Client: The target is Response regulatory domain-containing protein.

Target sequence: MSAAEKVLLVDDHEDNLFALHSALSPLGYPLESATSGDAALKAVLRGGIAVTVLDVVMPGVSGLDVLRYMQRLEQTRRIPVILVTGMGVDTQLSRTAMRLGAADLLVKPIDPWSLCIKVRYLHRFSRPDPPAPGAVSTPARSPATADTPR

Starting nanobody: QVQLQESGGGLVQAGGSLRLSCTTSGFTGSPLAISWFRQAPGEEREFVGEIIIPVGVAYYADSVKGRFTISRDNAKNTFYLQMNSLKTEDTAVYYCARALGGSDDDYPPSYYDPWGQGTQVTVSS

Folding the sequences together gives this model.
Amino acid sequence: MSAAEKVLLVDDHEDNLFALHSALSPLGYPLESATSGDAALKAVLRGGIAVTVLDVVMPGVSGLDVLRYMQRLEQTRRIPVILVTGMGVDTQLSRTAMRLGAADLLVKPIDPWSLCIKVRYLHRFSRPDPPAPGAVSTPARSPATADTPR
Amino acid sequence: QVQLQESGGGLVQAGGSLRLSCTTSGFTGSPLAISWFRQAPGEEREFVGEIIIPVGVAYYADSVKGRFTISRDNAKNTFYLQMNSLKTEDTAVYYCARALGGSDDDYPPSYYDPWGQGTQVTVSS
């Protein structure tokens, strides 16, 4: 079992990925990049991802789609996700982020120091080895609920 | 127009197997996911399982986990629901549906459009 160490950075614009890399490089964690929701889903399913920084708006598979599917899959639902948006945060986006169990929702441009603080905190508590039996896990994600059609 | 068509339903004895097909047409791009649902008489539609297209990974309702498997044709226009160890409780009309990605729709039931017309599966004891 590989230890979850990497921070996954997801944005369909390479300039944005470069900025995220620069902001997070002082933490010394391995960084992995994905330029699409498809690639992000593949990356989290390969394993080894401790924290994901995820742009909301991407063509095709959006950041919300990625988060939604991570919540539905047992092997990825415990990976904390910081959502990033270039748009203002309205009530609907905030409600959706909370319901899907995002760890945070940030508006671009992102303050590098604030991002480092948040990523370091989440990385510390996202270890692949669970706490000793009987320990209480950090609540963060919606419980698995069966999807039903209407 | 985007369409889904189920086939492969029929009558089968308990303990038996059946494979349903969901043929897709009219898609301008890959759907994000294809899901299977079922509806027994007098009951609400029940989620059965879903395959996430970009990664080819499926997940299932607890009631069918370990017995049902979703797969796809390599040509990527047909999806299958392999149903093994069938029980009389599995008797239902089975539907496939396209999961819509993105935007403002946050609830799973309203997340699906279009739906197929359904195929009957009857499991006899």

Consultant: All structures and binding effects discussed here are predicted, not measured.

Client: Numbering each chain sequentially, what does G101Y do to the binder?

Consultant: It is predicted to weaken binding. Gly101, in CDR3, only grazes the target's Asp65, and with tyrosine there the binder has no reliable placement. The ring may lack room.

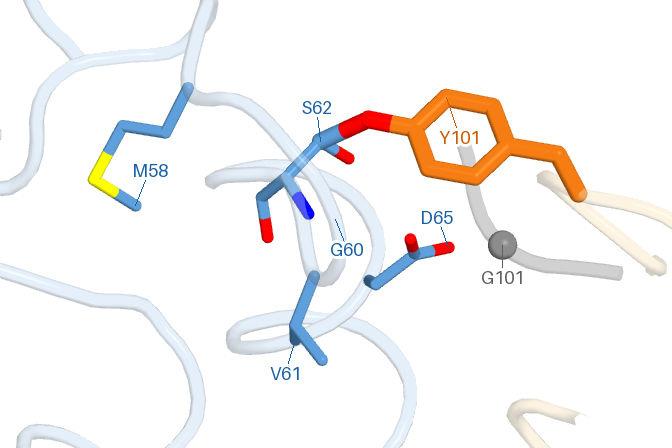
G101Y near target Val61, Ser62 and Asp65, with the old residue gray, the new one orange and target residues blue. Each close-up shows one of several predicted models, with close polar atoms joined by dashes; a bond that most other predictions lack is treated as absent in the text.

Client: What about V57I, G102F and P108D together?

Consultant: Predicted binding is weaker. In the parent, the best design so far, CDR2's Val57 rests on target Leu73, while in CDR3 the Gly102 backbone hydrogen-bonds to target Asp65 and Pro108 skims target Arg72. The candidate's contacts are uncertain, and no single replacement can be blamed.

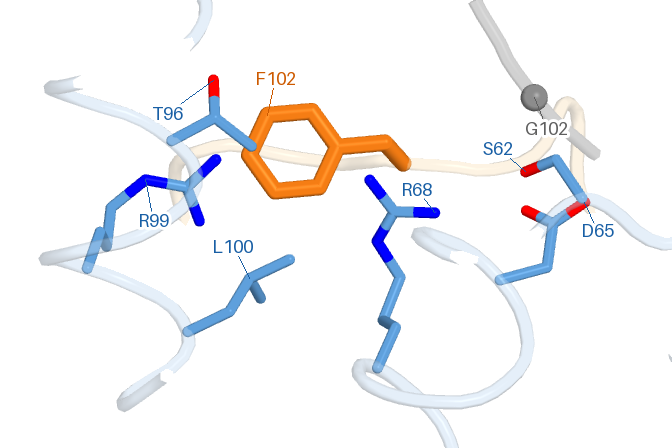
G102F overlaid on the parent's pose, near target Asp65, Arg68 and Thr96.

Client: And E50Q, D104Q and Y112S?

Consultant: This set is predicted to weaken binding. CDR2's Glu50 forms a salt bridge with target Arg72, while CDR3's Asp104 and Tyr112 make little or no contact. Neutral glutamine cannot keep that bridge, which may matter, though the new arrangement is unresolved.

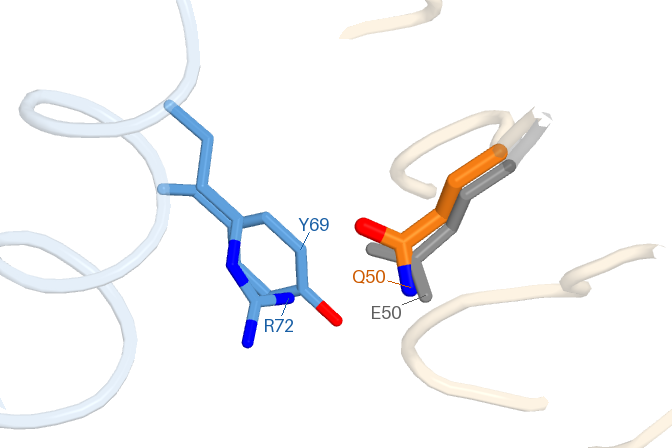
E50Q overlaid on the parent's pose, beside target Tyr69 and Arg72.

Client: How do Y59E, G102S and Y112E fare?

Consultant: Binding is predicted to be weaker. CDR2's Tyr59 lies against target Tyr69, Arg72 and Leu73 and hydrogen-bonds to that arginine. Losing its ring is a plausible cost, but both CDR3 replacements could contribute, and no dependable pose emerges.

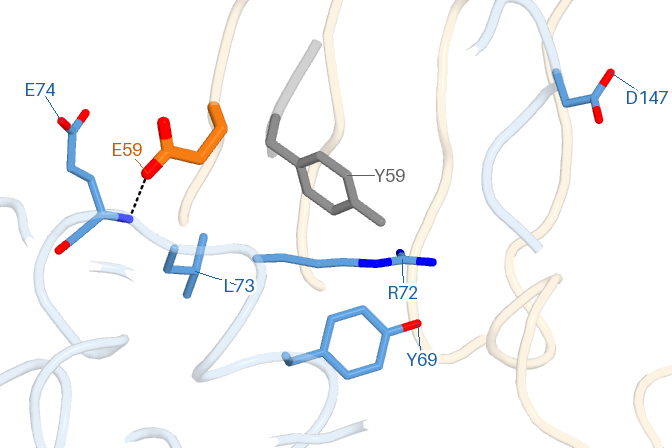
Y59E beside target Tyr69, Arg72 and Leu73.

Client: What happens with G102H, D106W and Y107N?

Consultant: Predicted binding is much stronger, and this candidate becomes the parent. The binder shifts on the target. His102 keeps the backbone hydrogen bond to target Asp65, adds one through its side chain and meets target Leu64.

Position 106 trades a salt bridge with target Arg99 for contact with the target's Val56, Val57, Leu64, Met87 and Leu93, plus a backbone hydrogen bond to its Thr96. Asn107 brushes target Thr96 and Arg99, where tyrosine had no lasting contact. Covering that hydrophobic patch with tryptophan plausibly helps, but the three CDR3 replacements share the credit.

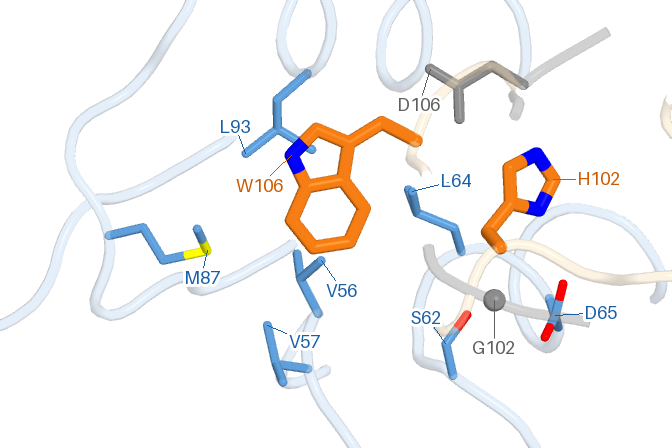
D106W and G102H near target Val56, Leu64, Asp65 and Leu93, with the old binder overlaid on the new pose.

Client: What about L32Y, Y59T and Y112Q?

Consultant: They are predicted to weaken binding greatly. CDR1's Leu32 nestles against target Val61, Asp65 and Tyr69, while Tyr112 only skims target Arg68. Tyrosine may crowd position 32 and threonine may be too short at 59, but the candidate cannot be placed reliably.

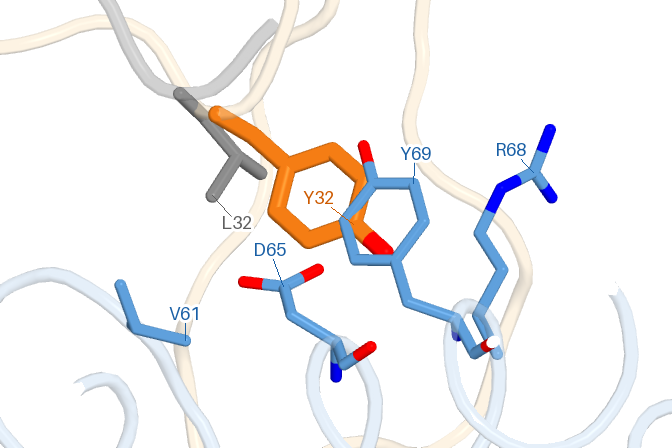
L32Y overlaid on the parent's pose, near target Val61, Asp65 and Tyr69.

Client: And Y59W, G101N and Y111I?

Consultant: Predicted binding is far weaker. CDR3's Tyr111 hydrogen-bonds to target Asp65, Arg68 and Tyr69, which an isoleucine side chain cannot do. Added bulk at binder positions 59 and 101 could also interfere; the new contacts are unclear.

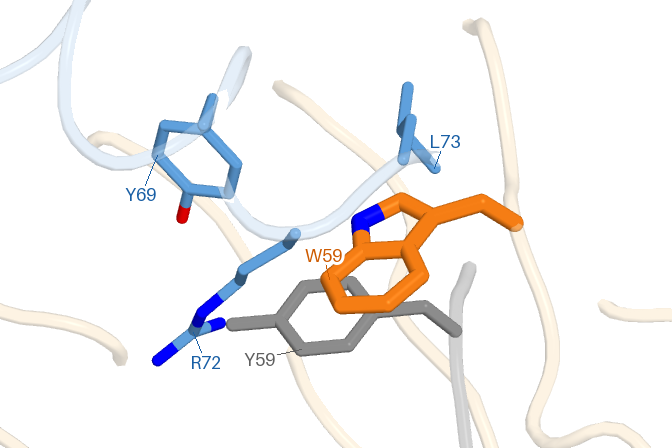
Y59W beside target Tyr69, Arg72 and Leu73.

Client: What does L100K do alone?

Consultant: It is predicted to strengthen binding, and is carried forward in the new parent. Neither leucine nor lysine at this CDR3 position holds a steady contact with the target, and binder Glu50 loses a hydrogen bond to target Tyr69. The contacts do not explain the gain.

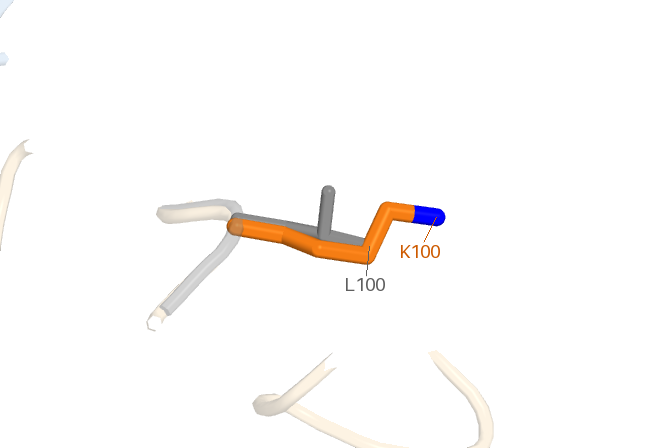
L100K, with no target residue close enough to draw.

Client: How about L32G, A33S and G101N?

Consultant: A large weakening of binding is predicted. Glycine removes the Leu32 side chain that covers target Val61 and Tyr69, a likely cost, whereas the parent's Ala33 and Gly101 make only glancing contacts. No trustworthy pose results, and the effects cannot be separated.

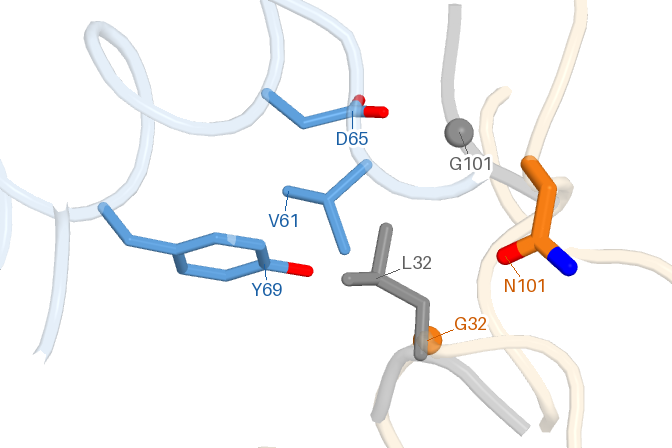
L32G and G101N overlaid on the parent's pose, near target Val61, Asp65 and Tyr69.

Client: And Y59R, H102F and S103G?

Consultant: Predicted binding is much weaker. Besides losing the Tyr59 ring, the binder gives up the side chains through which His102 hydrogen-bonds to target Asp65 and Ser103 to the backbone of target Gly60. Any of these might matter, and where the candidate sits is uncertain.

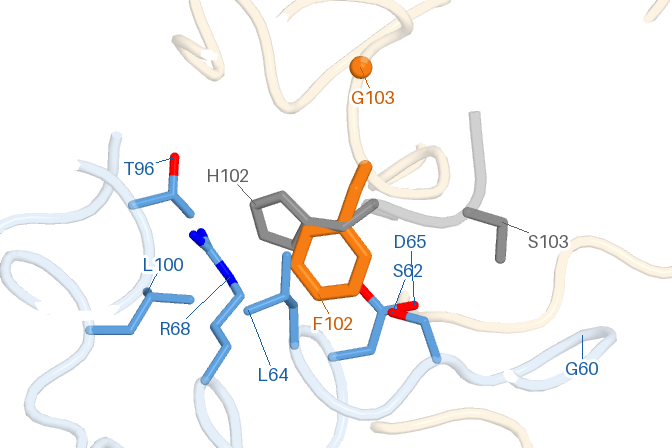
H102F and S103G overlaid on the parent's pose, near target Gly60, Leu64 and Asp65.

Client: What about A33Y?

Consultant: This replacement is predicted to weaken binding sharply. CDR1's Ala33 just reaches target Tyr69, and the tyrosine version finds no convincing fit. A lightly touching residue may still occupy a space too tight for a ring.

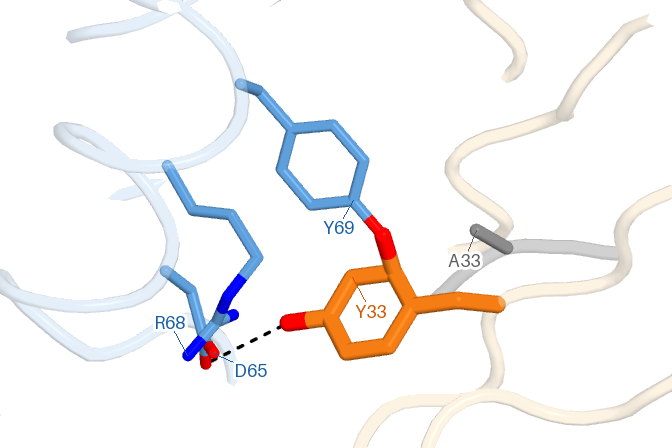
A33Y near target Asp65, Arg68 and Tyr69.

Client: What does Y59E do by itself?

Consultant: Predicted binding is far weaker. Glu59 still touches target Leu73 but loses tyrosine's contacts with target Tyr69 and Arg72, including the hydrogen bond. Binder Glu50 gains a salt bridge to that arginine, apparently too little to compensate. A broad ring seems to suit this spot better than a complementary charge.

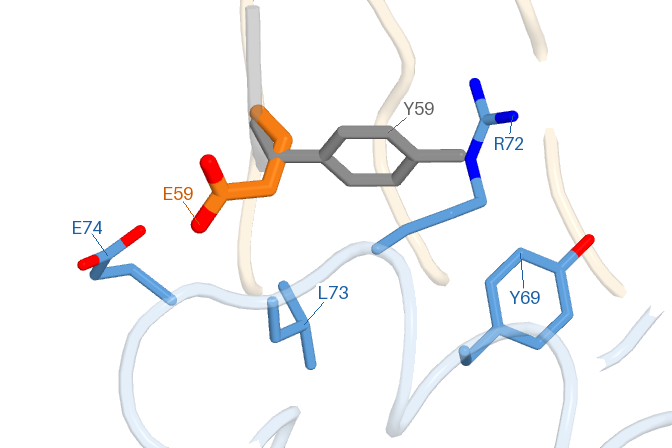
Y59E near target Tyr69, Arg72, Leu73 and Glu74.

Client: And H102R?

Consultant: It is predicted to weaken binding greatly. Arg102 retains the backbone hydrogen bond to target Asp65, but loses histidine's side-chain bond to it and the contact with target Leu64. Binder Glu50 regains its hydrogen bond to target Tyr69. Histidine's compact shape probably matters more than placing a positive charge near the aspartate.

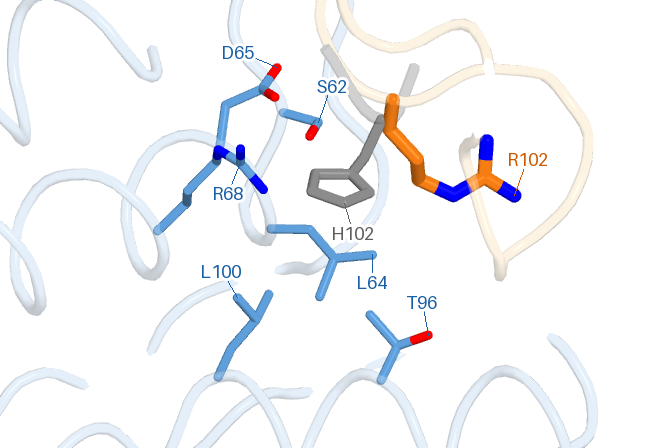
H102R near target Leu64, Asp65 and Arg68.

Client: How do Y59R, H102G and W106D fare?

Consultant: Binding is predicted to be much weaker. Positions 102 and 106 revert to their starting residues, removing the rings that meet target Leu64 and Leu93. Tyr59 goes too and the pose is unresolved, so the cost of reverting is not isolated.

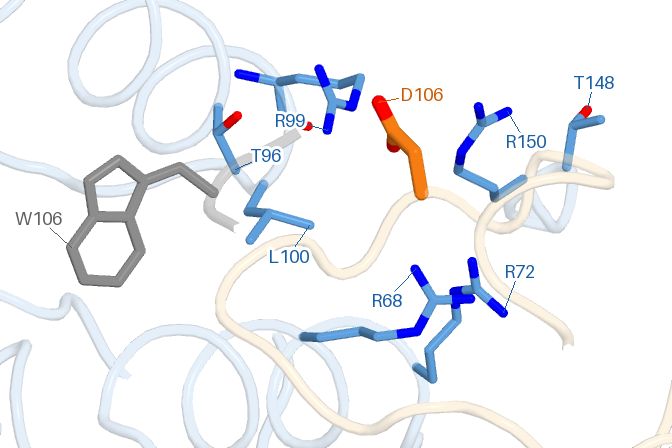
W106D overlaid on the parent's pose, near target Arg68, Thr96 and Arg99.

Client: What about Y111D?

Consultant: Predicted binding weakens sharply. Asp111 forms a salt bridge with target Arg68 but forfeits tyrosine's hydrogen bonds to target Asp65 and Tyr69. The binder shifts, taking Ser103 off target Gly60 and Trp106 off target Leu64 and Leu93. New contacts from binder Glu50, Val57 and Asp105 do not make up for this, suggesting that Tyr111 helps position the whole loop.

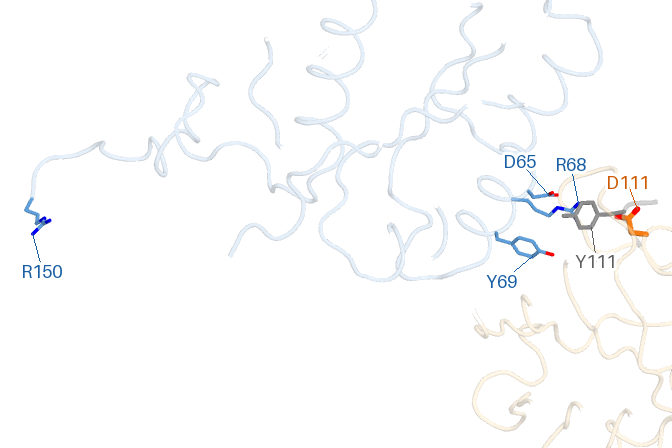
Y111D near target Asp65, Arg68 and Tyr69.

Client: Which candidate comes out best overall?

Consultant: The one carrying L100K, G102H, D106W and Y107N. Its predicted binding is much stronger than the starting design's, and its interface is modelled with confidence.

Its sequence: QVQLQESGGGLVQAGGSLRLSCTTSGFTGSPLAISWFRQAPGEEREFVGEIIIPVGVAYYADSVKGRFTISRDNAKNTFYLQMNSLKTEDTAVYYCARAKGHSDDWNPPSYYDPWGQGTQVTVSS

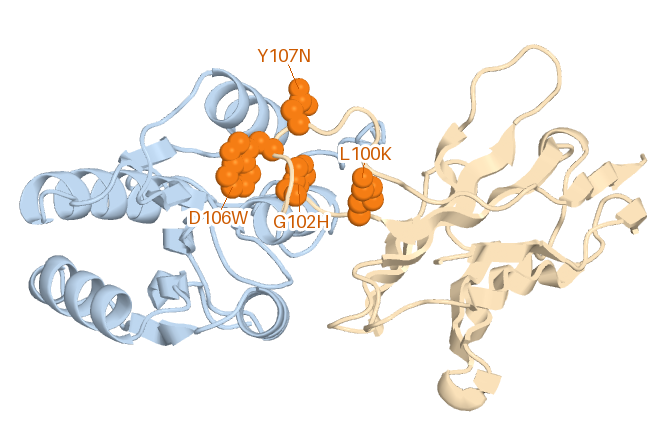
The whole final complex, with the target pale blue, the binder pale orange and side chains that differ from the start as orange spheres.

Client: What does this target want from a binder?

Consultant: The predictions favor rings that can also hydrogen-bond, set along the target's stretch from Leu64 to Leu73. The binder's Tyr59, His102 and Tyr111 have the clearest support, each from a single replacement. Trp106 on target Leu64 and Leu93, and Asn107 against target Gln92 and Arg99, are favored as a group with His102. Lys100 is favored without an evident contact.

Around these, the modelled interface uses nonpolar side chains: Leu32 and Ile52 by target Tyr69, Pro54 on target Asp38, and Val55 on target Leu41, Lys42 and Leu45. Binder Ser103 and Tyr112 add hydrogen bonds to target Gly60 and Arg68, respectively.

The predictions disfavor tyrosine's bulk at the binder's small residues 33 and 101. They also disfavor exchanging its rings at 59, 102 or 111 for charged side chains, even when the target offers an opposite charge nearby.